Side-chain swaps in a nanobody against thioredoxin peroxidase

The target, thioredoxin peroxidase: MSHTAPDFKAQAVLDQEFVEVSLSKYRGKYVVLFFYPLDFTFVCPTEITAFSDRYKEFADMNTEVLGVSVDSQFSHLAWIQTDRKEGGLGDLAYPLVADLKKEISQAYGVLSPEGIALRGLYIIDKEGVIQASHASSPQ

The starting nanobody: DVQLVESGGGVVQPGGSLRLSCVASGYPFRFLIMGWYRQAPGKEREKVAHILTKDLTSYADSAKGRFTISRDESKNTVYLQMNSLRPEDTAAYYCRAAPLFSSDVYWGQGTLVTVSS

Modelled complex:
């Protein structure tokens, strides 16, 4: 089963700077897109930092990584500026996308009734088609 | 925990071919970055190749054009086809599994490849 990943354009944080990202700008590359509930929780930080610590493995395969939560870009920045020893992420090798309007999480079907994203993982090919997915659906 | 079972090592003459196999279990295979590493006597362990999907592969410079990594989702198996083998390819070869949502990595026991006349 293949279907086009919902496109989006949103603010993100990369290299301590605010940037605008869109999924369609990654055509020609694979994208690993993942969703997590909230910044500054203990639920996902090791998973988020693992993508960064192993980023060379993705880069060697011409693959981009994007992380998404409903937090603002300002929350994302504060989190990457906080040391891992203090519950932060430290600097990351890939963007954290701010889904503040919750439109990305809604389009991917991972927005919970509580207004946060459920955990999800999508492997998106060079044409923007979802090749593999795993999400904790409200279903 | 991911378990890895390797096979296919042996002794071969220069110019020959070998196919290494590694069966993985204990994690959904499609979300494992699978890889082959090698360690020659007196040297550091080095990457040979890794793979996430059939289209997403990466090779060390020493392997490009001679080695092919592939995976079979139905058998939870990753392969390394090694062609045009040279004496400098002599090493212990290790299967590596790295789950996408984890900092953990898992290694096989290693299989010896010896290229000598």
């Amino acid at each position: 089963m293949s279907h086009t990943a919902p496109d989006f354009k949103a603010q993100a944080v990369l290299d301590q700077e605010f940037v605008e990202v869109s999924l369609s700008k990654y055509r020609g590359k694979y994208v690993v897109l993942f969703f997590y509930p909230l910044d500054f929780t203990f639920v996902c930080p090791t998973e988020i930092t693992a993508f960064s610590d192993r980023y060379k493995e993705f880069a060697d395969m011409n693959t981009e990584v994007l992380g998404v939560s409903v937090d603002s870009q300002f929350s994302h920045l504060a989190w990457i500026q906080t040391d891992r020893k203090e519950g932060g992420l430290g600097d990351l090798a890939y963007p954290l996308v701010a889904d503040l309007k919750k439109e990305i999480s809604q389009a991917y079907g991972v927005l919970s009734p509580e207004g946060i994203a459920l955990r999800g993982l999508y492997i998106i090919d060079k044409e923007g088609v979802i090749q593999a997915s795993h999400a904790s659906s409200p279903q | 925990d991911v378990q890895l079972v390797e096979s296919g090592g042996g002794v071969v003459q220069p110019g020959g071919s070998l196919r290494l196999s590694c069966v993985a279990s204990g994690y959904p295979f499609r979300f494992l970055i699978m890889g082959w590493y090698r360690q020659a006597p007196g040297k550091e362990r080095e990457k040979v190749a890794h793979i996430l999907t059939k289209d997403l592969t990466s090779y060390a410079d020493s392997a490009k054009g001679r080695f092919t990594i592939s995976r079979d989702e139905s058998k939870n198996t990753v392969y390394l086809q090694m062609n045009s083998l040279r004496p400098e390819d002599t090493a212990a070869y290790y299967c590596r599994a790295a789950p996408l949502f984890s900092s953990d990595v898992y290694w096989g026991q290693g299989t010896l490849v010896t290229v000598s006349s």

Residues are numbered sequentially along each chain, without an antibody scheme. Every structure here was computed, and each verdict on affinity is a prediction rather than a measurement.

The site lay across a helical stretch of the target, from E47 to M61, and the neighbouring strands carrying Y30, L121, I123 and Q131 to H134. The nanobody laid F31, L52, L100 and F101 on its hydrophobic parts, while K47 and R96 formed salt bridges with the target's D60 and E57. Each mutant was made from the running best, initially this design, and compared with it.

The first mutant was L56F in CDR2, where the leucine rested against the target's Y30 and M61. The swap appeared detrimental to predicted binding. The phenylalanine kept Y30 but left M61 for T63, I123 and D125. Backbone hydrogen bonds appeared elsewhere, but the binder's H50 lost its bond to E57 and its packing on M61, and F31 lost A132. The larger ring probably shifted how the nanobody sat.

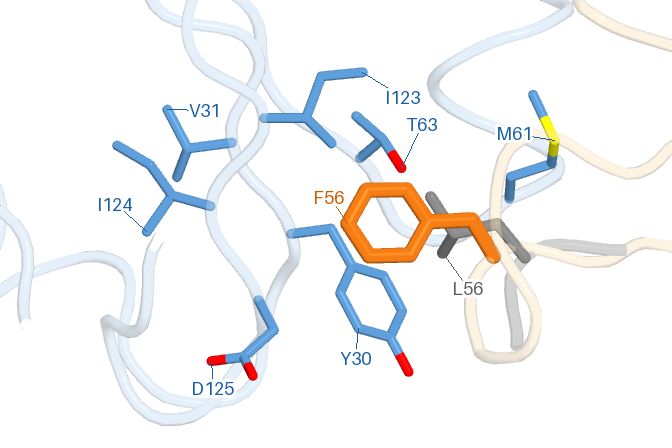
L56F near the target's Y30, M61, T63 and I123, with the old side chain gray, the new one orange and target residues blue. These views use one predicted model apiece and draw its polar contacts as dashes; a bond that most other predictions lack is treated as absent in the text.

L56Y put a tyrosine in place of the same leucine beside Y30 and M61. The expected effect on affinity was strongly detrimental. No reliable binding arrangement emerged, so there were no contacts to interpret, though both aromatic swaps suggested limited room here.

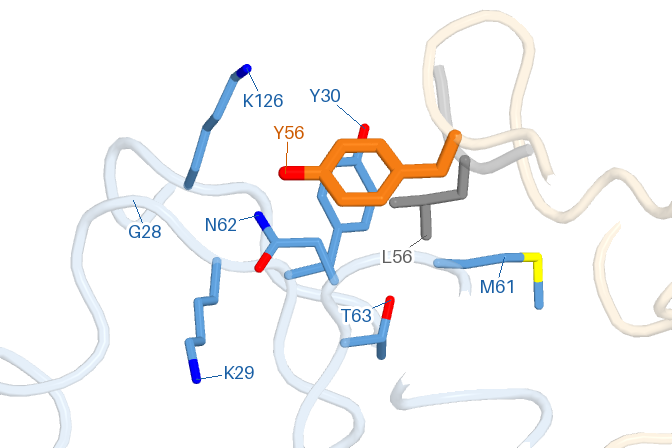
L56Y with the target's Y30, M61 and T63.

A98S added a hydroxyl to a CDR3 alanine that only grazed the target's R54 and E57. For the complex, this was predicted to be a large affinity-reducing change. The nanobody could not be placed with confidence. Perhaps the alanine supported the loop's shape, but its faint contacts did not explain the loss.

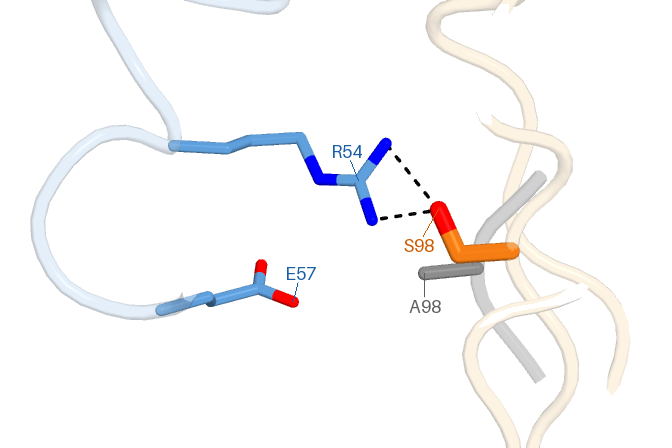
A98S with the target's R54 and E57.

Next door, P99R replaced a proline whose backbone accepted a hydrogen bond from the target's R54. The prediction marked it as strongly affinity-reducing, again without a trustworthy model of the complex. Proline restricts the backbone, so removing it may have loosened CDR3, and a positive charge beside R54 could have added to the cost.

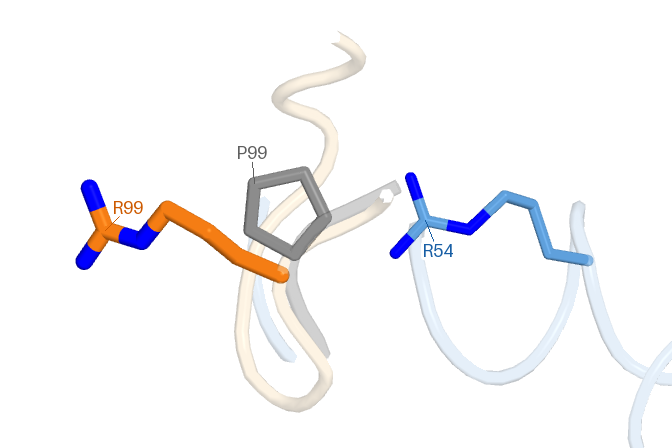
P99R with the target's R54.

F101M changed the CDR3 phenylalanine that sat against the target's F34, E47, F51 and L121. It appeared beneficial to modelled binding and became the running best. The methionine gave up F34 but kept the others. A flexible hydrophobic chain presumably fitted this patch more comfortably than a rigid ring.

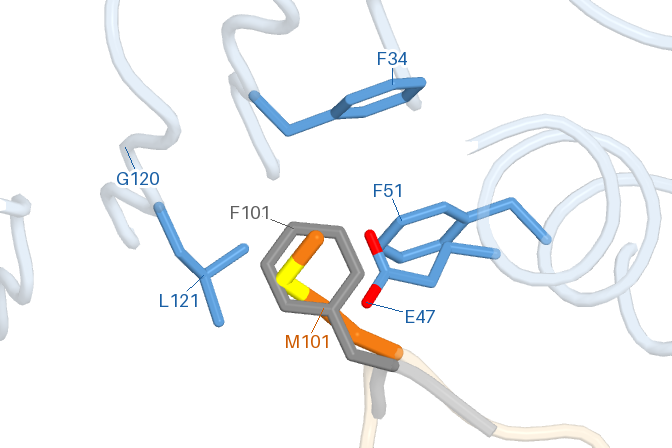
F101M among the target's F34, E47, F51 and L121.

I33L rearranged the branching of a CDR1 side chain that now lay on the target's F58 and M61. No real effect on affinity was expected, and the running best stood. The leucine traded F58 for E57, while the binder's S103 and D104 gained backbone hydrogen bonds to R54. The position seemed tolerant of a different aliphatic shape.

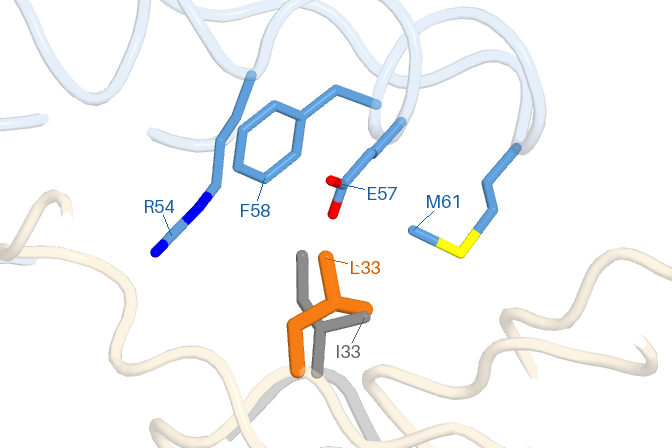
I33L with the target's E57, F58 and M61.

T53I replaced a CDR2 threonine that just brushed the target's Y30 and I123. In the modelled complex it was an affinity-enhancing change, and it joined F101M in the running best. The isoleucine settled against Y30, I123 and Q131. It kept threonine's beta branch but exchanged the hydroxyl for more hydrocarbon, which likely suited this largely nonpolar strand surface.

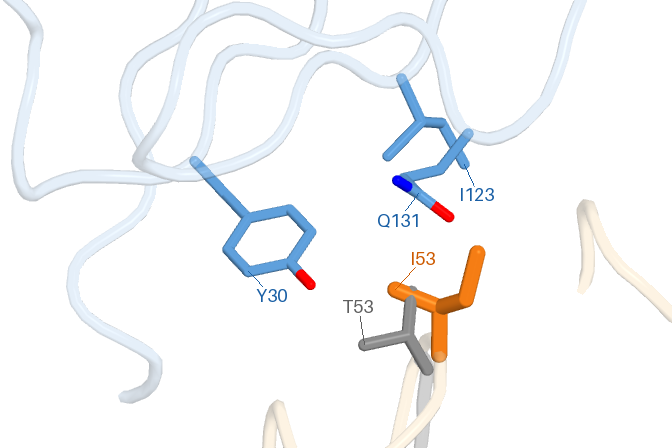
T53I with the target's Y30, I123 and Q131.

V105E put an acid in CDR3, where the valine had no consistent contact with the target. The computed verdict was affinity-reducing. The glutamate came only fleetingly near R54, forming no salt bridge, and the binder's I33 lost M61. The charge apparently found no partner to repay the disturbance.

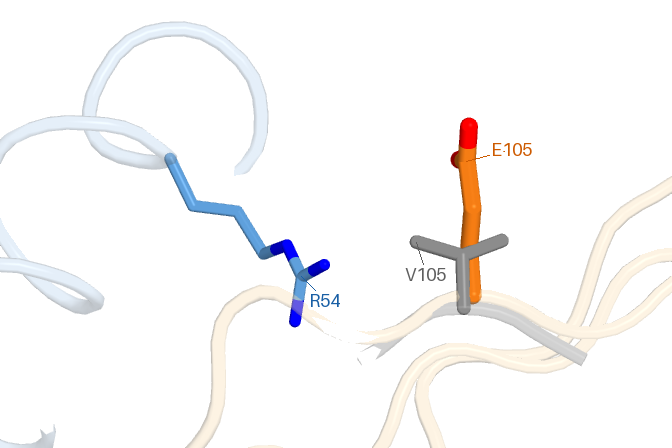
V105E with the target's R54.

P99E substituted an acid for the proline whose backbone bonded to the target's R54. It appeared strongly detrimental to predicted binding. The backbone bond survived, but no salt bridge formed, and the binder's I33 again came off M61. With both charges faring badly here, the likelier common cause was loss of the proline's shape and rigidity.

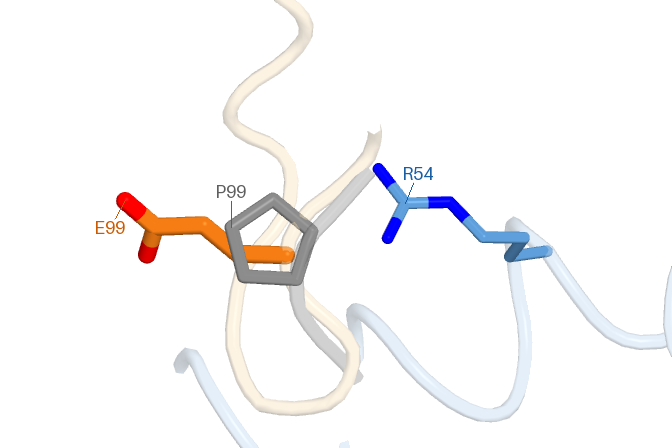
P99E with the target's R54.

I33V shortened the isoleucine lying on the target's F58 and M61. The expected effect on affinity was negligible, and the swap was not kept. The valine only skimmed R54, E57, F58 and M61, suggesting that close packing here contributed little.

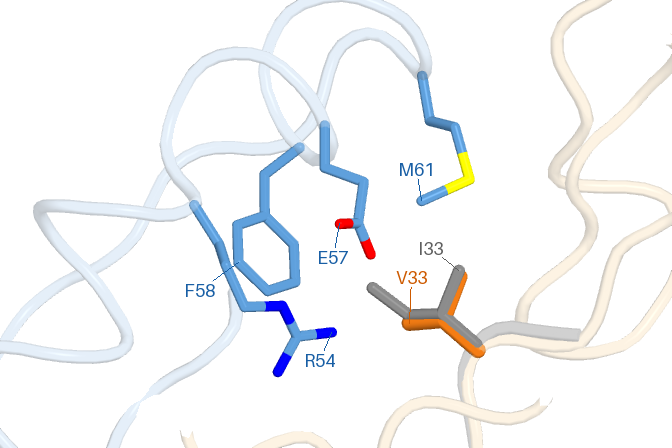
I33V with the target's R54, E57, F58 and M61.

The next mutant combined F31N and L56V. In CDR1, F31 had covered the target's L121, I123 and A132 to H134, while L56 touched Y30 and M61. Together the swaps were predicted to reduce the complex's affinity. The valine retained both of leucine's partners, whereas the asparagine kept only a glancing contact with H134. Losing the ring's broad cover was the plausible cause, although neither swap was tested alone.

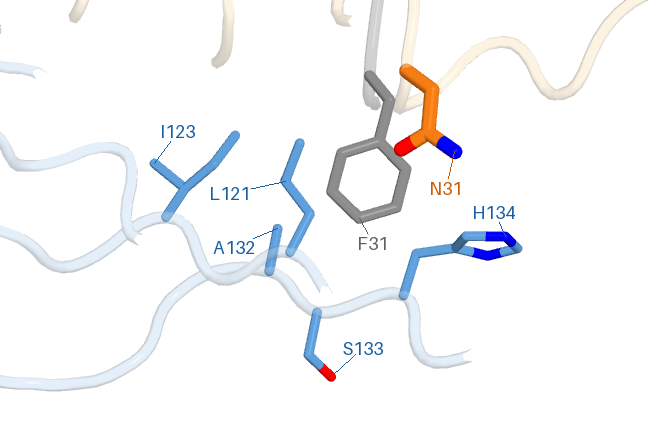
F31N with the target's L121, I123, A132, S133 and H134.

I33L came up again, now with I53 present and the isoleucine at 33 still on the target's F58 and M61. The prediction classed it as affinity-neutral, leaving the running best unchanged. This time the leucine kept both partners, consistent with a forgiving position.

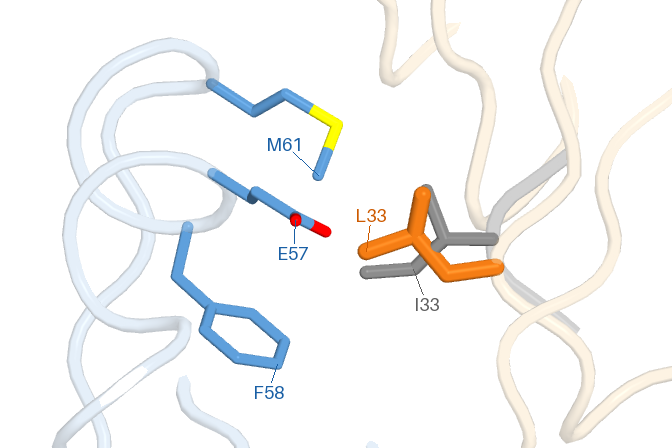
I33L with the target's E57, F58 and M61.

H50G removed the CDR2 side chain that leaned on the target's E57. It appeared strongly detrimental to computed binding. The glycine hardly reached M61, and the damage spread: the binder's I33 and L52 both lost M61, and K47 lost its salt bridge with D60. The histidine probably braced this face of the nanobody against the helix, and glycine may also have made the backbone too flexible.

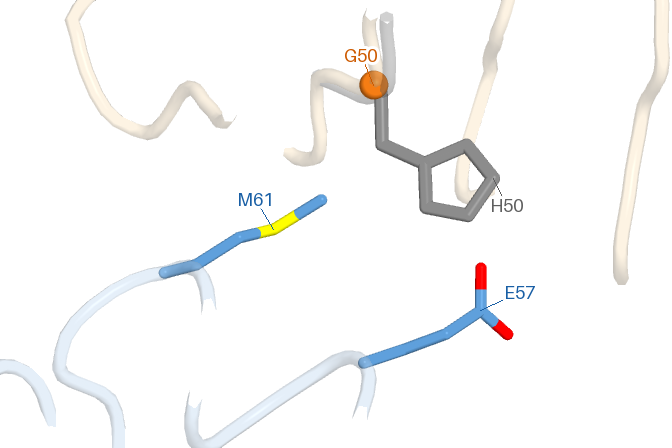
H50G with the target's E57 and M61.

L56A and S103A came together, trimming the leucine on the target's Y30 and M61 and a CDR3 serine in light contact with A50 and R54. The expected effect on affinity was beneficial, and both entered the running best. A56 still touched Y30, and A103 only grazed A50. Meanwhile the binder's D55 regained a hydrogen bond to Y30 seen in the starting design and formed a salt bridge with K126. A smaller residue at 56 may have let CDR2 settle closer, which would fit the aromatic results, but the credit could not be divided between the swaps.

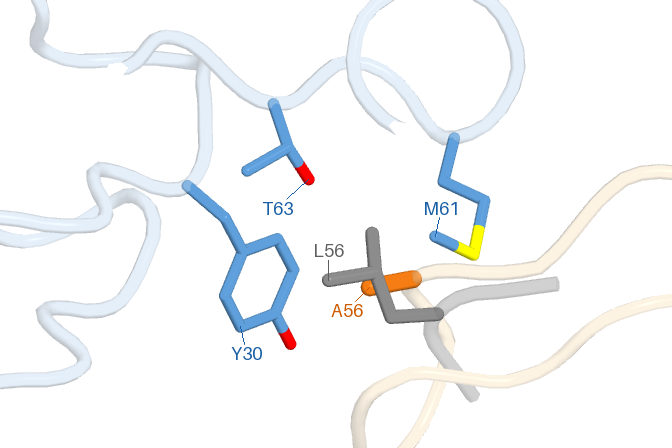
L56A with the target's Y30, M61 and T63.

I51N made a polar residue of a CDR2 isoleucine that scarcely met the target's M61. For the complex it was predicted to be affinity-neutral, and it was not carried forward. The asparagine stayed just as peripheral, and new packing between the binder's K54 and Q131 brought no evident gain.

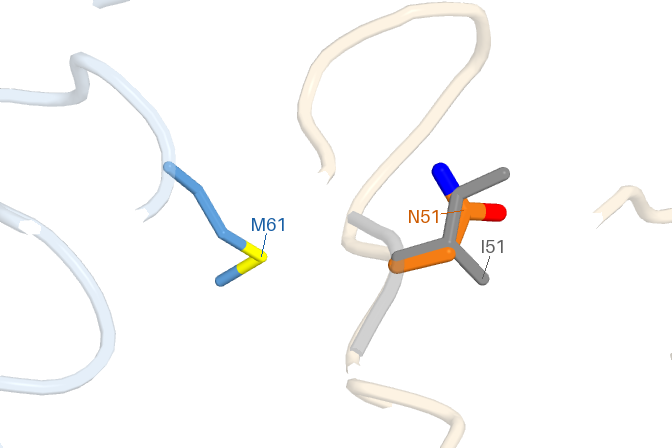
I51N with the target's M61.

A103I enlarged the CDR3 alanine that grazed the target's A50. The computed verdict was affinity-neutral, so the alanine stayed. The isoleucine made only faint contact with A50, D53 and R54, and the salt bridge from the binder's K47 to D60 disappeared. The extra bulk seemed to find nothing to fill.

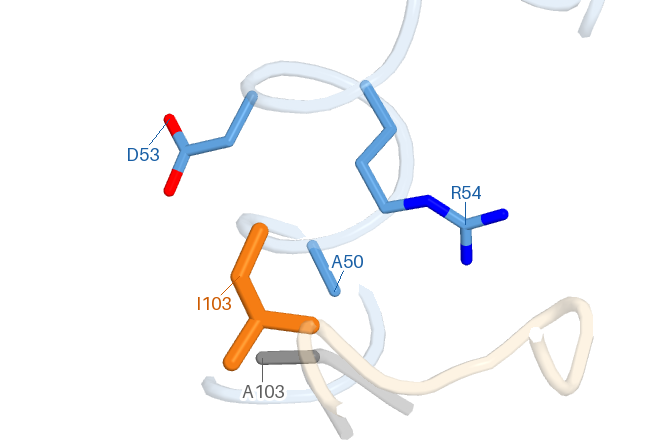
A103I with the target's A50, D53 and R54.

T57V exchanged a hydroxyl for a methyl in CDR2, at a threonine loosely touching the target's D60 and M61. It appeared inconsequential for predicted binding and was not kept. The valine made the same marginal contacts, suggesting that polarity mattered little there.

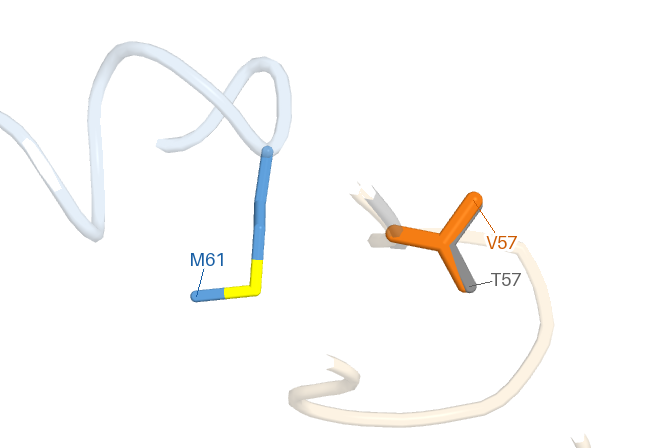
T57V with the target's M61.

The best design overall carried T53I, L56A, F101M and S103A. It was predicted to bind far better than the start, with a confidently modelled interface.

Its sequence: DVQLVESGGGVVQPGGSLRLSCVASGYPFRFLIMGWYRQAPGKEREKVAHILIKDATSYADSAKGRFTISRDESKNTVYLQMNSLRPEDTAAYYCRAAPLMSADVYWGQGTLVTVSS

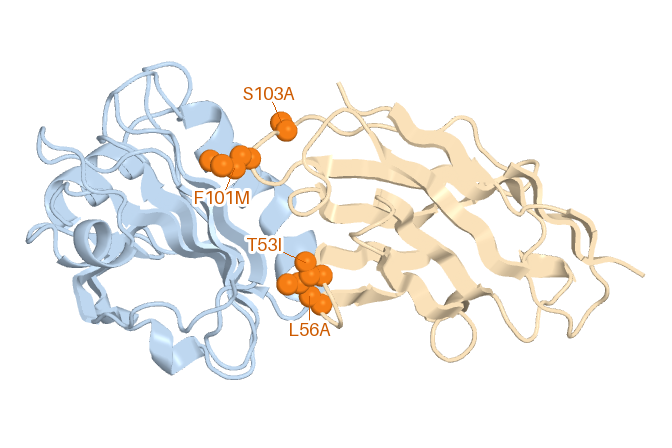
The final complex, with the target pale blue, the binder pale orange and side chains that differ from the start shown as orange spheres.

The predictions favored hydrophobic cover across the target's F51, F58, L121, I123 and Y30. On the binder, that meant the aromatic F31 over the strands, leucines at 52 and 100, methionine rather than phenylalanine at 101, and isoleucine at 53. Around that core, the best model paired D55 with the target's Y30 and K126, K47 with D60, R96 with E57, and the CDR3 backbone with R54, although those partners were mostly left untested.

They also favored keeping H50, A98 and P99, and a small residue at 56, with the caveat that alanine there was only seen alongside S103A. Positions 33, 51, 57 and 103 tolerated the swaps tried. The things to avoid were aromatic rings at 56, glycine at 50, serine at 98, charges at 99, an acid at 105 and, probably, a small polar residue in place of F31.